The target is a bacterial homing endonuclease LAGLIDADG domain-containing protein.

Target sequence: MTVLKKGKFKKRARRRPSVPGKEVNMLHPEYITGFCDGEASFSVTLSPRKKLWEVRPSFSVSQNKTSKGVLFQVKDFFGCGYIRPSLKDNTYKYEVRSLKDLTLKIVPHFEKYPLKTEKRKNFEGLRDIVNIMHRSEHLNPKGLKEIFRLMEKINPGSKKIYDRKRLRELMNV

Starting binder, a nanobody numbered sequentially along its chain: DVQLQASGGGSVQAGGSLRLSCVASQNISTLNTMGWYRQVPGSQRERVALIGDGVTYYAGSVEGRFTISRDNAKNSIYLQMNNLKPEDSAVYYCRASLRVYYWGQGTQVTVSS

Predicted starting complex, target first:
Amino acid sequence: MTVLKKGKFKKRARRRPSVPGKEVNMLHPEYITGFCDGEASFSVTLSPRKKLWEVRPSFSVSQNKTSKGVLFQVKDFFGCGYIRPSLKDNTYKYEVRSLKDLTLKIVPHFEKYPLKTEKRKNFEGLRDIVNIMHRSEHLNPKGLKEIFRLMEKINPGSKKIYDRKRLRELMNV
Amino acid sequence: DVQLQASGGGSVQAGGSLRLSCVASQNISTLNTMGWYRQVPGSQRERVALIGDGVTYYAGSVEGRFTISRDNAKNSIYLQMNNLKPEDSAVYYCRASLRVYYWGQGTQVTVSS
């Protein structure tokens, strides 16, 4: 056992070895929120299925190809989600669609470090829908009615996409 | 904790090739992102290449010459380095993300002109 460095913390800066181990210096949480105020999207869509409509909440951030490095840092910060290319416009998208990850990782972050722009309302709509889904209440007509009402909060024009006939089908009434 | 072991460094003439390997102590499918960084004495570590979900990132200085890949069966990532230049000389470090960043020990790459 050597004691070479214990009592003599040497200033050998140019020969400082890199030490294997762990580093906790991910992006600061407030930086993530500020970046997401500018760059993030909070969305919910409905997709038809055999017996019900599938509710598809999503949190995403897009960057052009040359700037995609930050998406890896955002992914590392949240510890979840996926990065995928969009070949049409030379962009990449970081996206979280898992109900588990939205509930446990995305929503708690933005509750603790709130968005400061109009995107805060989009987040709040997503959060409320994710909470309904977490309780499995989206599997019945009453829950779906509430989700559709909240979707207007996220996308005010969404009523035009889902007309009155489709609304009746969604509510199974 | 995740331990990472980098290897495959060495000396090569400019225009040559090397392949770096990094073996993880746990199944790499459970890790978030992995990648390679490099450092010359007196400088900050520089991001070289990242891989996550089959999507890759390369620093502009190495794009087209370096290829990162992963092999889940071998718990490894690799950096194939082609058309090496003297400015690629550095200590190369493997990094993995799982809630925090884990670093391996470096492997020296020396490219002589």

All structures and outcomes here are computed predictions, not measurements.

## Variant 1: Y57->T + Y101->R

In the starting design, our first reference, Y57 of CDR2 rests on the target's helical residues K68, G69 and F72. Y101 of CDR3 lies against target M26 and D76, hydrogen bonds to D76, and pairs backbones with E23. Is this variant predicted to bind worse?

Result: Yes, far worse. No reliable pose emerges. Losing the aromatic rings may remove important packing, but we cannot say which replacement matters more.

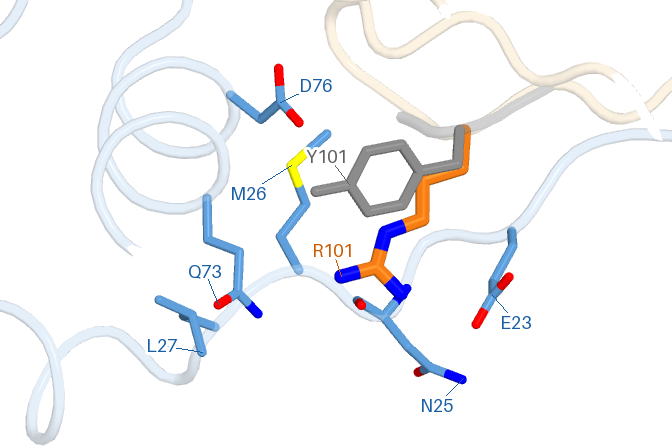
Y101->R overlaid on the earlier pose near target E23, M26 and D76, with the old side chain gray, the new one orange and target residues blue. Each close-up shows one of several predicted models, with close polar atoms joined by dashes; a bond that most other predictions lack is treated as absent in the text.

## Variant 2: Y57->F + V100->Q

Binder Y57 again covers target K68, G69 and F72, while V100 in CDR3 touches target K22 and V24. After these replacements, how well is the binder expected to bind?

Result: Probably better than before, and this becomes the reference. F57 keeps the tyrosine's contacts, suggesting that the hydroxyl is dispensable, while Q100 only grazes target M26. The pose shifts: binder Y37 meets target E23, binder R45 and Y101 meet V24, and binder W103 loses its backbone hydrogen bond to G21. Neither replacement can be credited separately.

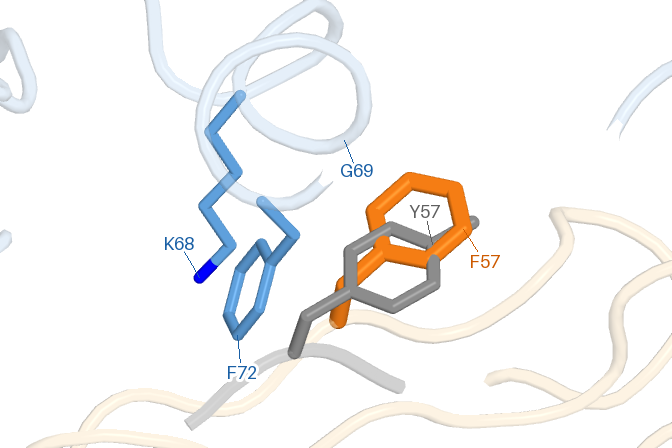
Y57->F beside target K68, G69 and F72.

## Variant 3: R99->G

R99 in the binder's CDR3 only brushes target M26. With glycine here, is predicted binding stronger or weaker?

Result: Stronger, and G99 joins the reference. It has just as little contact with M26, so the contacts do not explain the gain. Glycine may let the loop bend more comfortably, or shedding a positive charge may suit this lysine- and arginine-rich target.

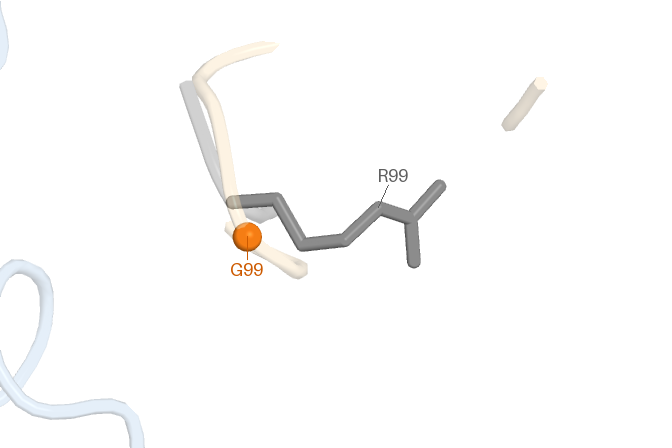
R99->G, with no target residue close enough to be drawn.

## Variant 4: Y101->I

Binder Y101 now lies across target N25, M26 and D76 and hydrogen bonds to D76. Do we expect isoleucine to bind worse?

Result: Yes, much worse. The binder is modelled in a different pose, with I101 against target G79. Isoleucine is hydrophobic but has neither a flat ring nor a hydroxyl, so it probably cannot both cover M26 and engage the aspartate.

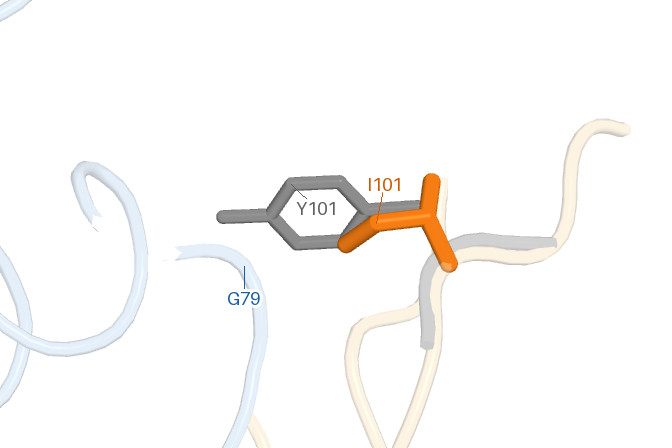
Y101->I near target G79, with the old binder overlaid on the new pose.

## Variant 5: D53->E + Y101->N

D53 in CDR2 forms a salt bridge with target K75 and leans on Y82. Binder Y101 spans target N25, M26 and D76. How well should the binder do with a longer acid and a small amide?

Result: Probably far less well than before. In a different pose, E53 bonds to target K68 and Y92 and touches F72, while N101 hardly reaches G79. The new salt bridge with K68 evidently does not compensate, though losing the tyrosine could be enough to explain the drop.

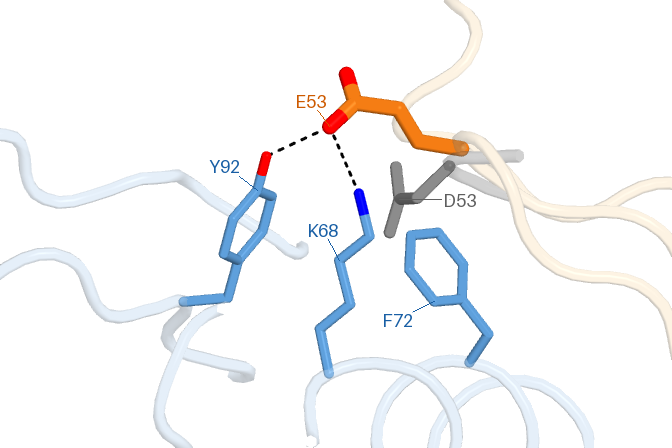
D53->E near target K68, F72 and Y92, with the old binder overlaid on the new pose.

## Variant 6: V55->M

V55 in CDR2 nestles among target F72, I83 and Y92, where a helix meets strands. Does methionine make predicted binding stronger or weaker?

Result: Much weaker, with no dependable pose. Methionine keeps the hydrophobic character but is longer and more flexible. The likely lesson is that this patch suits a compact side chain.

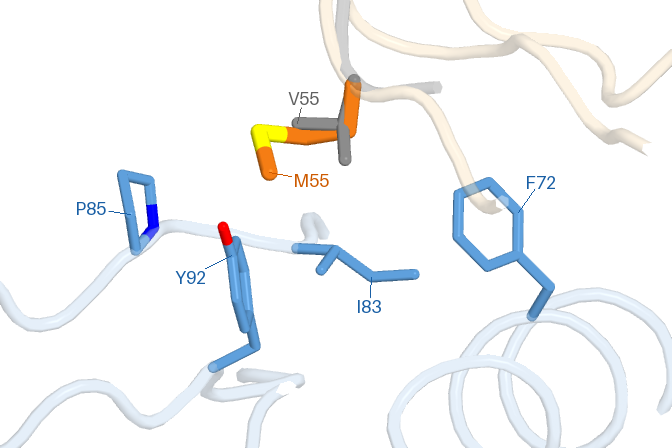
V55->M among target F72, I83, P85 and Y92.

## Variant 7: I51->L + S97->K

I51 in CDR2 scarcely touches target F72. S97 in CDR3 sits against target D76 and hydrogen bonds to it. Is this pair predicted to bind worse?

Result: Yes, far worse, and the binder cannot be placed with confidence. Lysine might seem a natural partner for aspartate, but binder R95 already pairs with D76 and space may be short. The leucine could also be responsible.

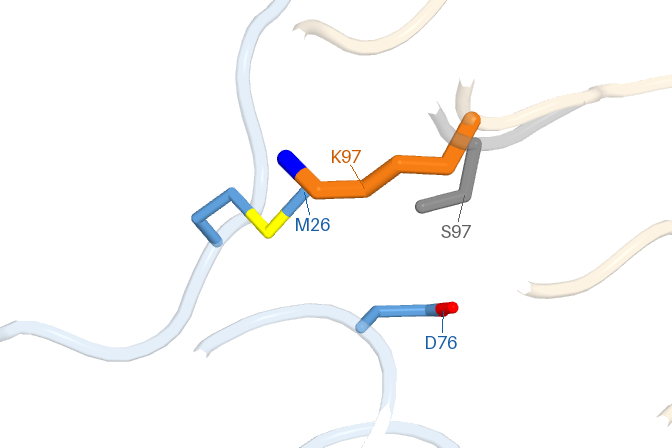
S97->K overlaid on the earlier pose near target M26 and D76.

## Variant 8: G52->A

G52 in CDR2 has no side chain and makes only glancing contact with target F72. With a methyl group added, how well is the binder expected to bind?

Result: Probably better than before, so A52 enters the reference. It packs against target F72 and K75. The methyl plausibly fills a small gap between the aromatic ring and the lysine's hydrocarbon stem, and alanine may also steady the loop.

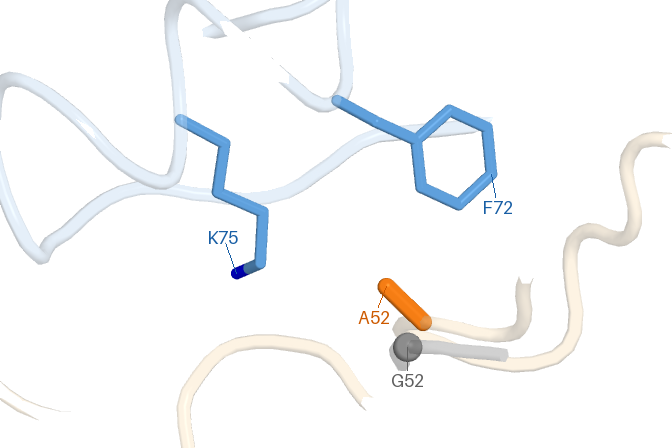
G52->A beside target F72 and K75.

## Variant 9: V55->W

Binder V55 still touches target F72, I83 and Y92. With tryptophan facing these residues, is predicted binding stronger or weaker?

Result: Much weaker. The model finds no convincing pose. As with methionine, extra bulk is the likely problem: a hydrophobic patch rewards a larger side chain only if there is room for it.

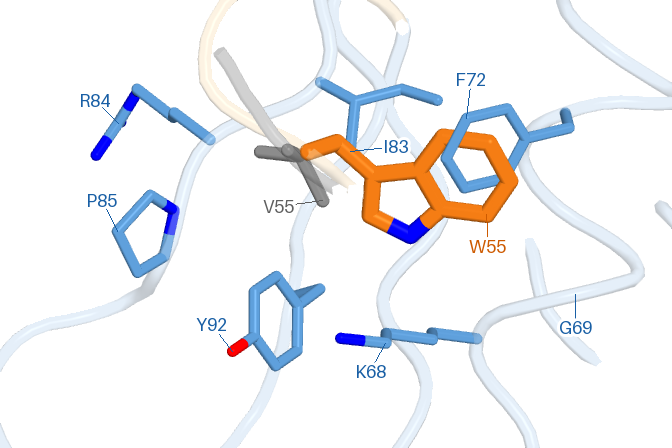
V55->W overlaid on the earlier pose near target F72, I83 and Y92.

## Variant 10: D53->Q + R95->Y

Binder D53 forms a salt bridge with target K75, rests on Y82 and hydrogen bonds to the backbone of I83. R95 in CDR3 forms a salt bridge with target D76. Do we expect these neutral replacements to bind worse?

Result: Yes, much worse. Q53 retains only the Y82 contact, while Y95 touches D76 and hydrogen bonds to it. The pose shifts, bringing binder R47 to target G69 and Q73, and costing binder T33 and S97 their packing on the helix. Charge pairing probably matters, though the bridges are not tested separately.

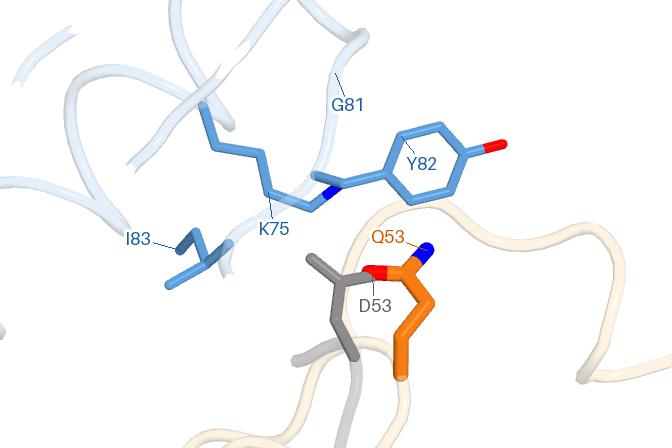
D53->Q near target K75, G81, Y82 and I83.

## Variant 11: S97->W

Binder S97 offers a small hydroxyl to target D76 and packs against it. With tryptophan in its place, how well should the binder bind?

Result: Probably far less well than before. W97 reaches target M26, D76 and G79 but makes no hydrogen bond to D76. The pose shifts, and N32 in CDR1 loses its bonds to D76 and the K75 backbone, along with its G79 contact. The ring seems to gain surface at the expense of the polar network.

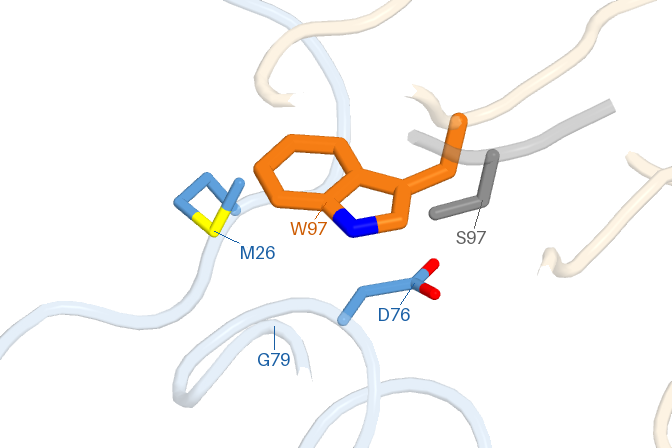
S97->W beside target M26, D76 and G79.

## Variant 12: Y101->V

In the current reference, binder Y101 covers target V24, N25, M26 and D76, with a hydrogen bond to D76. Does valine make predicted binding stronger or weaker?

Result: Much weaker. V101 holds on to M26 alone, and in the shifted pose binder N32 loses its grip on target K75. Valine is probably too short to span this surface, and the effect reaches another loop.

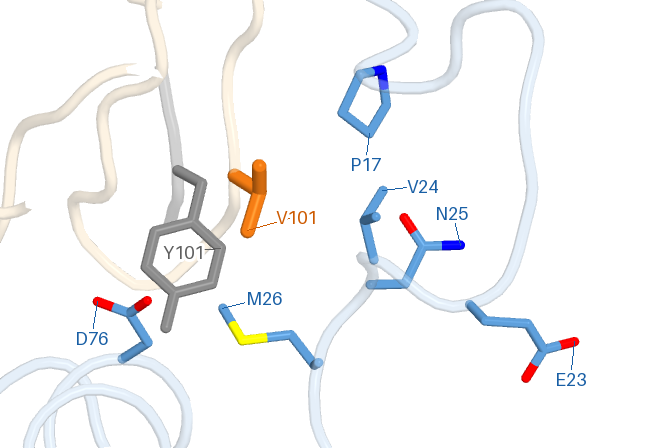
Y101->V near target V24, N25, M26 and D76.

## Variant 13: Y101->I

This replacement returns, now on the reference carrying A52, where binder Y101 stretches from target V24, N25 and M26 to D76. Is it predicted to bind worse here?

Result: Yes, far worse again. The pose changes, and I101 again lands on target G79. The added packing in CDR2 apparently cannot make up for the tyrosine.

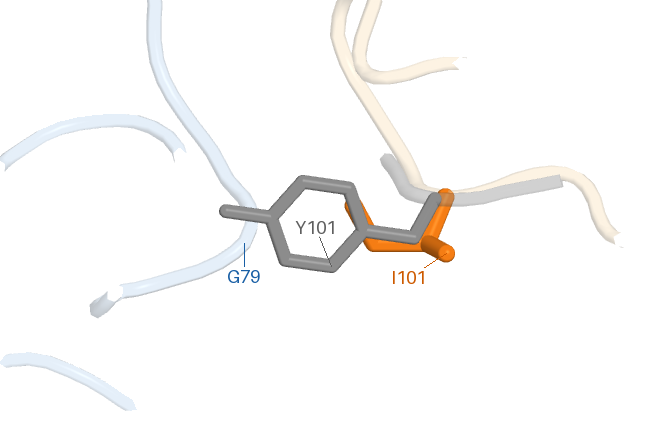
Y101->I beside target G79, with the old binder overlaid on the new pose.

## Variant 14: F57->L + Y102->R

Binder F57 lies over target G69 and F72, while Y102 in CDR3 has no lasting contact with the target. After both replacements, how well is the binder expected to bind?

Result: Probably much less well than before, with no trustworthy pose. A flat ring may fit over the helix's glycine better than leucine does, consistent with the variant carrying threonine here. Yet R102 adds positive charge near a basic target, so the cause remains open.

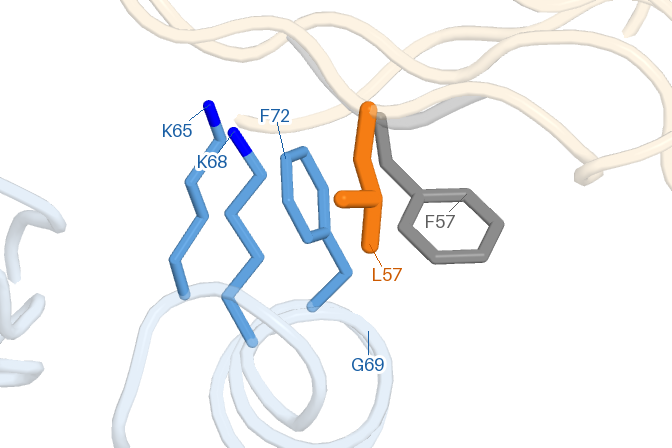
F57->L overlaid on the earlier pose near target K68, G69 and F72.

## Variant 15: I51->L + Y102->V

Binder I51 only skims target F72, and binder Y102 makes no consistent contact. Is predicted binding stronger or weaker with these replacements?

Result: Much weaker, and no pose is predicted with confidence. The contacts do not account for this. Either residue may support the shape of its loop, which can matter even where little touches the target.

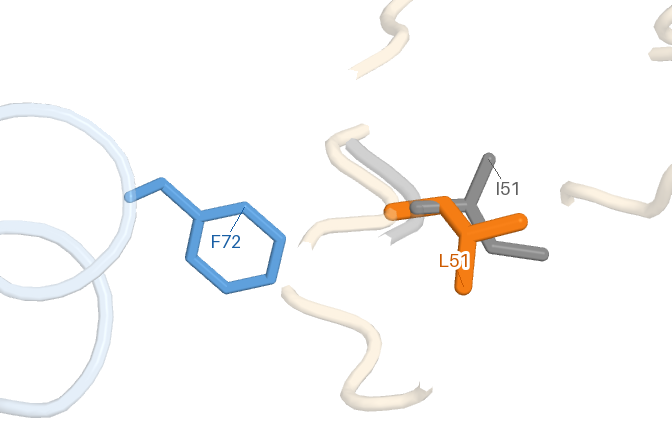
I51->L overlaid on the earlier pose near target F72.

## Variant 16: S97->I

Binder S97 hydrogen bonds to target D76 at close quarters. Do we expect isoleucine, smaller than the tryptophan tried earlier, to bind worse than the reference?

Result: Yes, much worse. I97 touches D76 but cannot hydrogen bond through its side chain. Binder N32 again loses its links to target D76, G79 and the K75 backbone. This crowded, charged spot appears to need something small and polar.

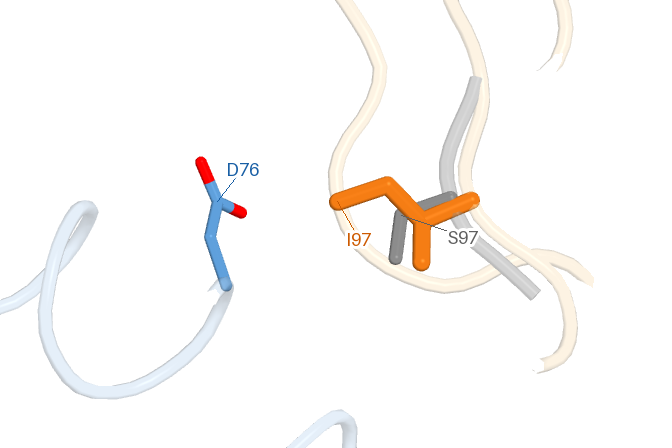
S97->I beside target D76, with the old binder overlaid on the new pose.

## Variant 17: I51->L + S97->N

Binder I51 has marginal contact with target F72, and binder S97 bonds to target D76. Asparagine keeps position 97 polar. How well should this pair bind?

Result: Probably far less well than before, without a reliable pose. Even asparagine may be too large. However, every variant containing L51 lacks a dependable pose, and L51 never appears alone, so we cannot separate the effects.

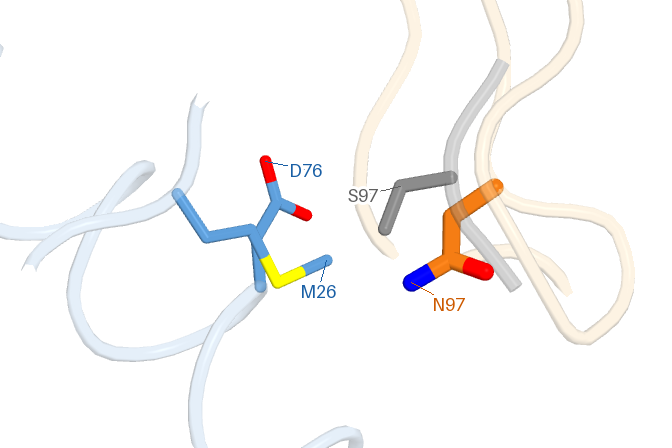
S97->N overlaid on the earlier pose near target M26 and D76.

## Variant 18: N32->S + Y101->S

N32 in CDR1 hydrogen bonds to target K75 and D76 and packs against K75 and G79. Binder Y101 covers target V24, N25, M26 and D76. With serine at both positions, is predicted binding stronger or weaker?

Result: Weaker. S32 just grazes K75, and S101 has no persistent contact. As the pose shifts, binder T33 loses K75 and D76, while binder R47 finds G69 and Q73. The serines are probably too short, though the contacts do not explain why the drop is smaller than in the other Y101 variants.

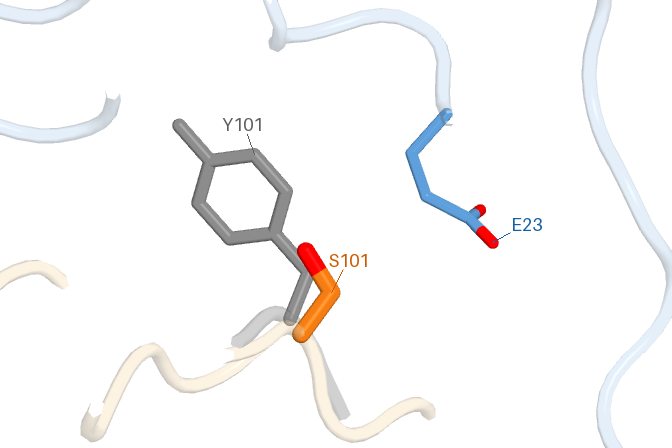
Y101->S near target E23, with the old binder overlaid on the new pose.

## What the target wants

The best design is variant 8, carrying G52->A + Y57->F + R99->G + V100->Q. It is predicted to bind far better than the start, through a confidently modelled interface.

Final sequence: DVQLQASGGGSVQAGGSLRLSCVASQNISTLNTMGWYRQVPGSQRERVALIADGVTFYAGSVEGRFTISRDNAKNSIYLQMNNLKPEDSAVYYCRASLGQYYWGQGTQVTVSS

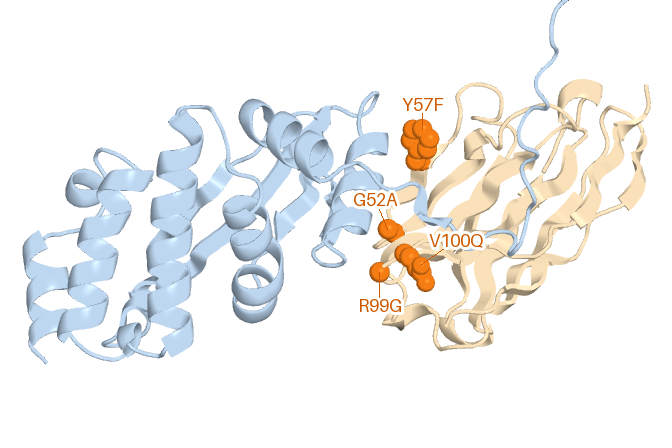
The final complex, with the target pale blue, the binder pale orange and side chains that differ from the start as orange spheres.

The predictions favor close hydrophobic packing around target F72, supplied by binder L50, A52, V55 and F57. Position 52 benefits from a methyl group, 55 suits compact valine, and 57 accepts phenylalanine or tyrosine. The backbone of binder T56 adds a hydrogen bond to target K68.

They also favor a polar network around target K75 and D76. Binder D53 and R95 provide the opposite charges, while N32, T33 and a small S97 provide hydrogen bonds. Tyrosine at binder position 101 links D76 to the target's V24, N25 and M26, and no alternative tried matches it. Glycine is preferred over arginine at binder position 99.

In the binder, the predictions argue against bulk at 55 or 97 and against replacing Y101. Less certainly, since these replacements come only in pairs, they discourage removing the ring at 57, neutralizing the salt bridges, shortening N32, or altering I51 and Y102.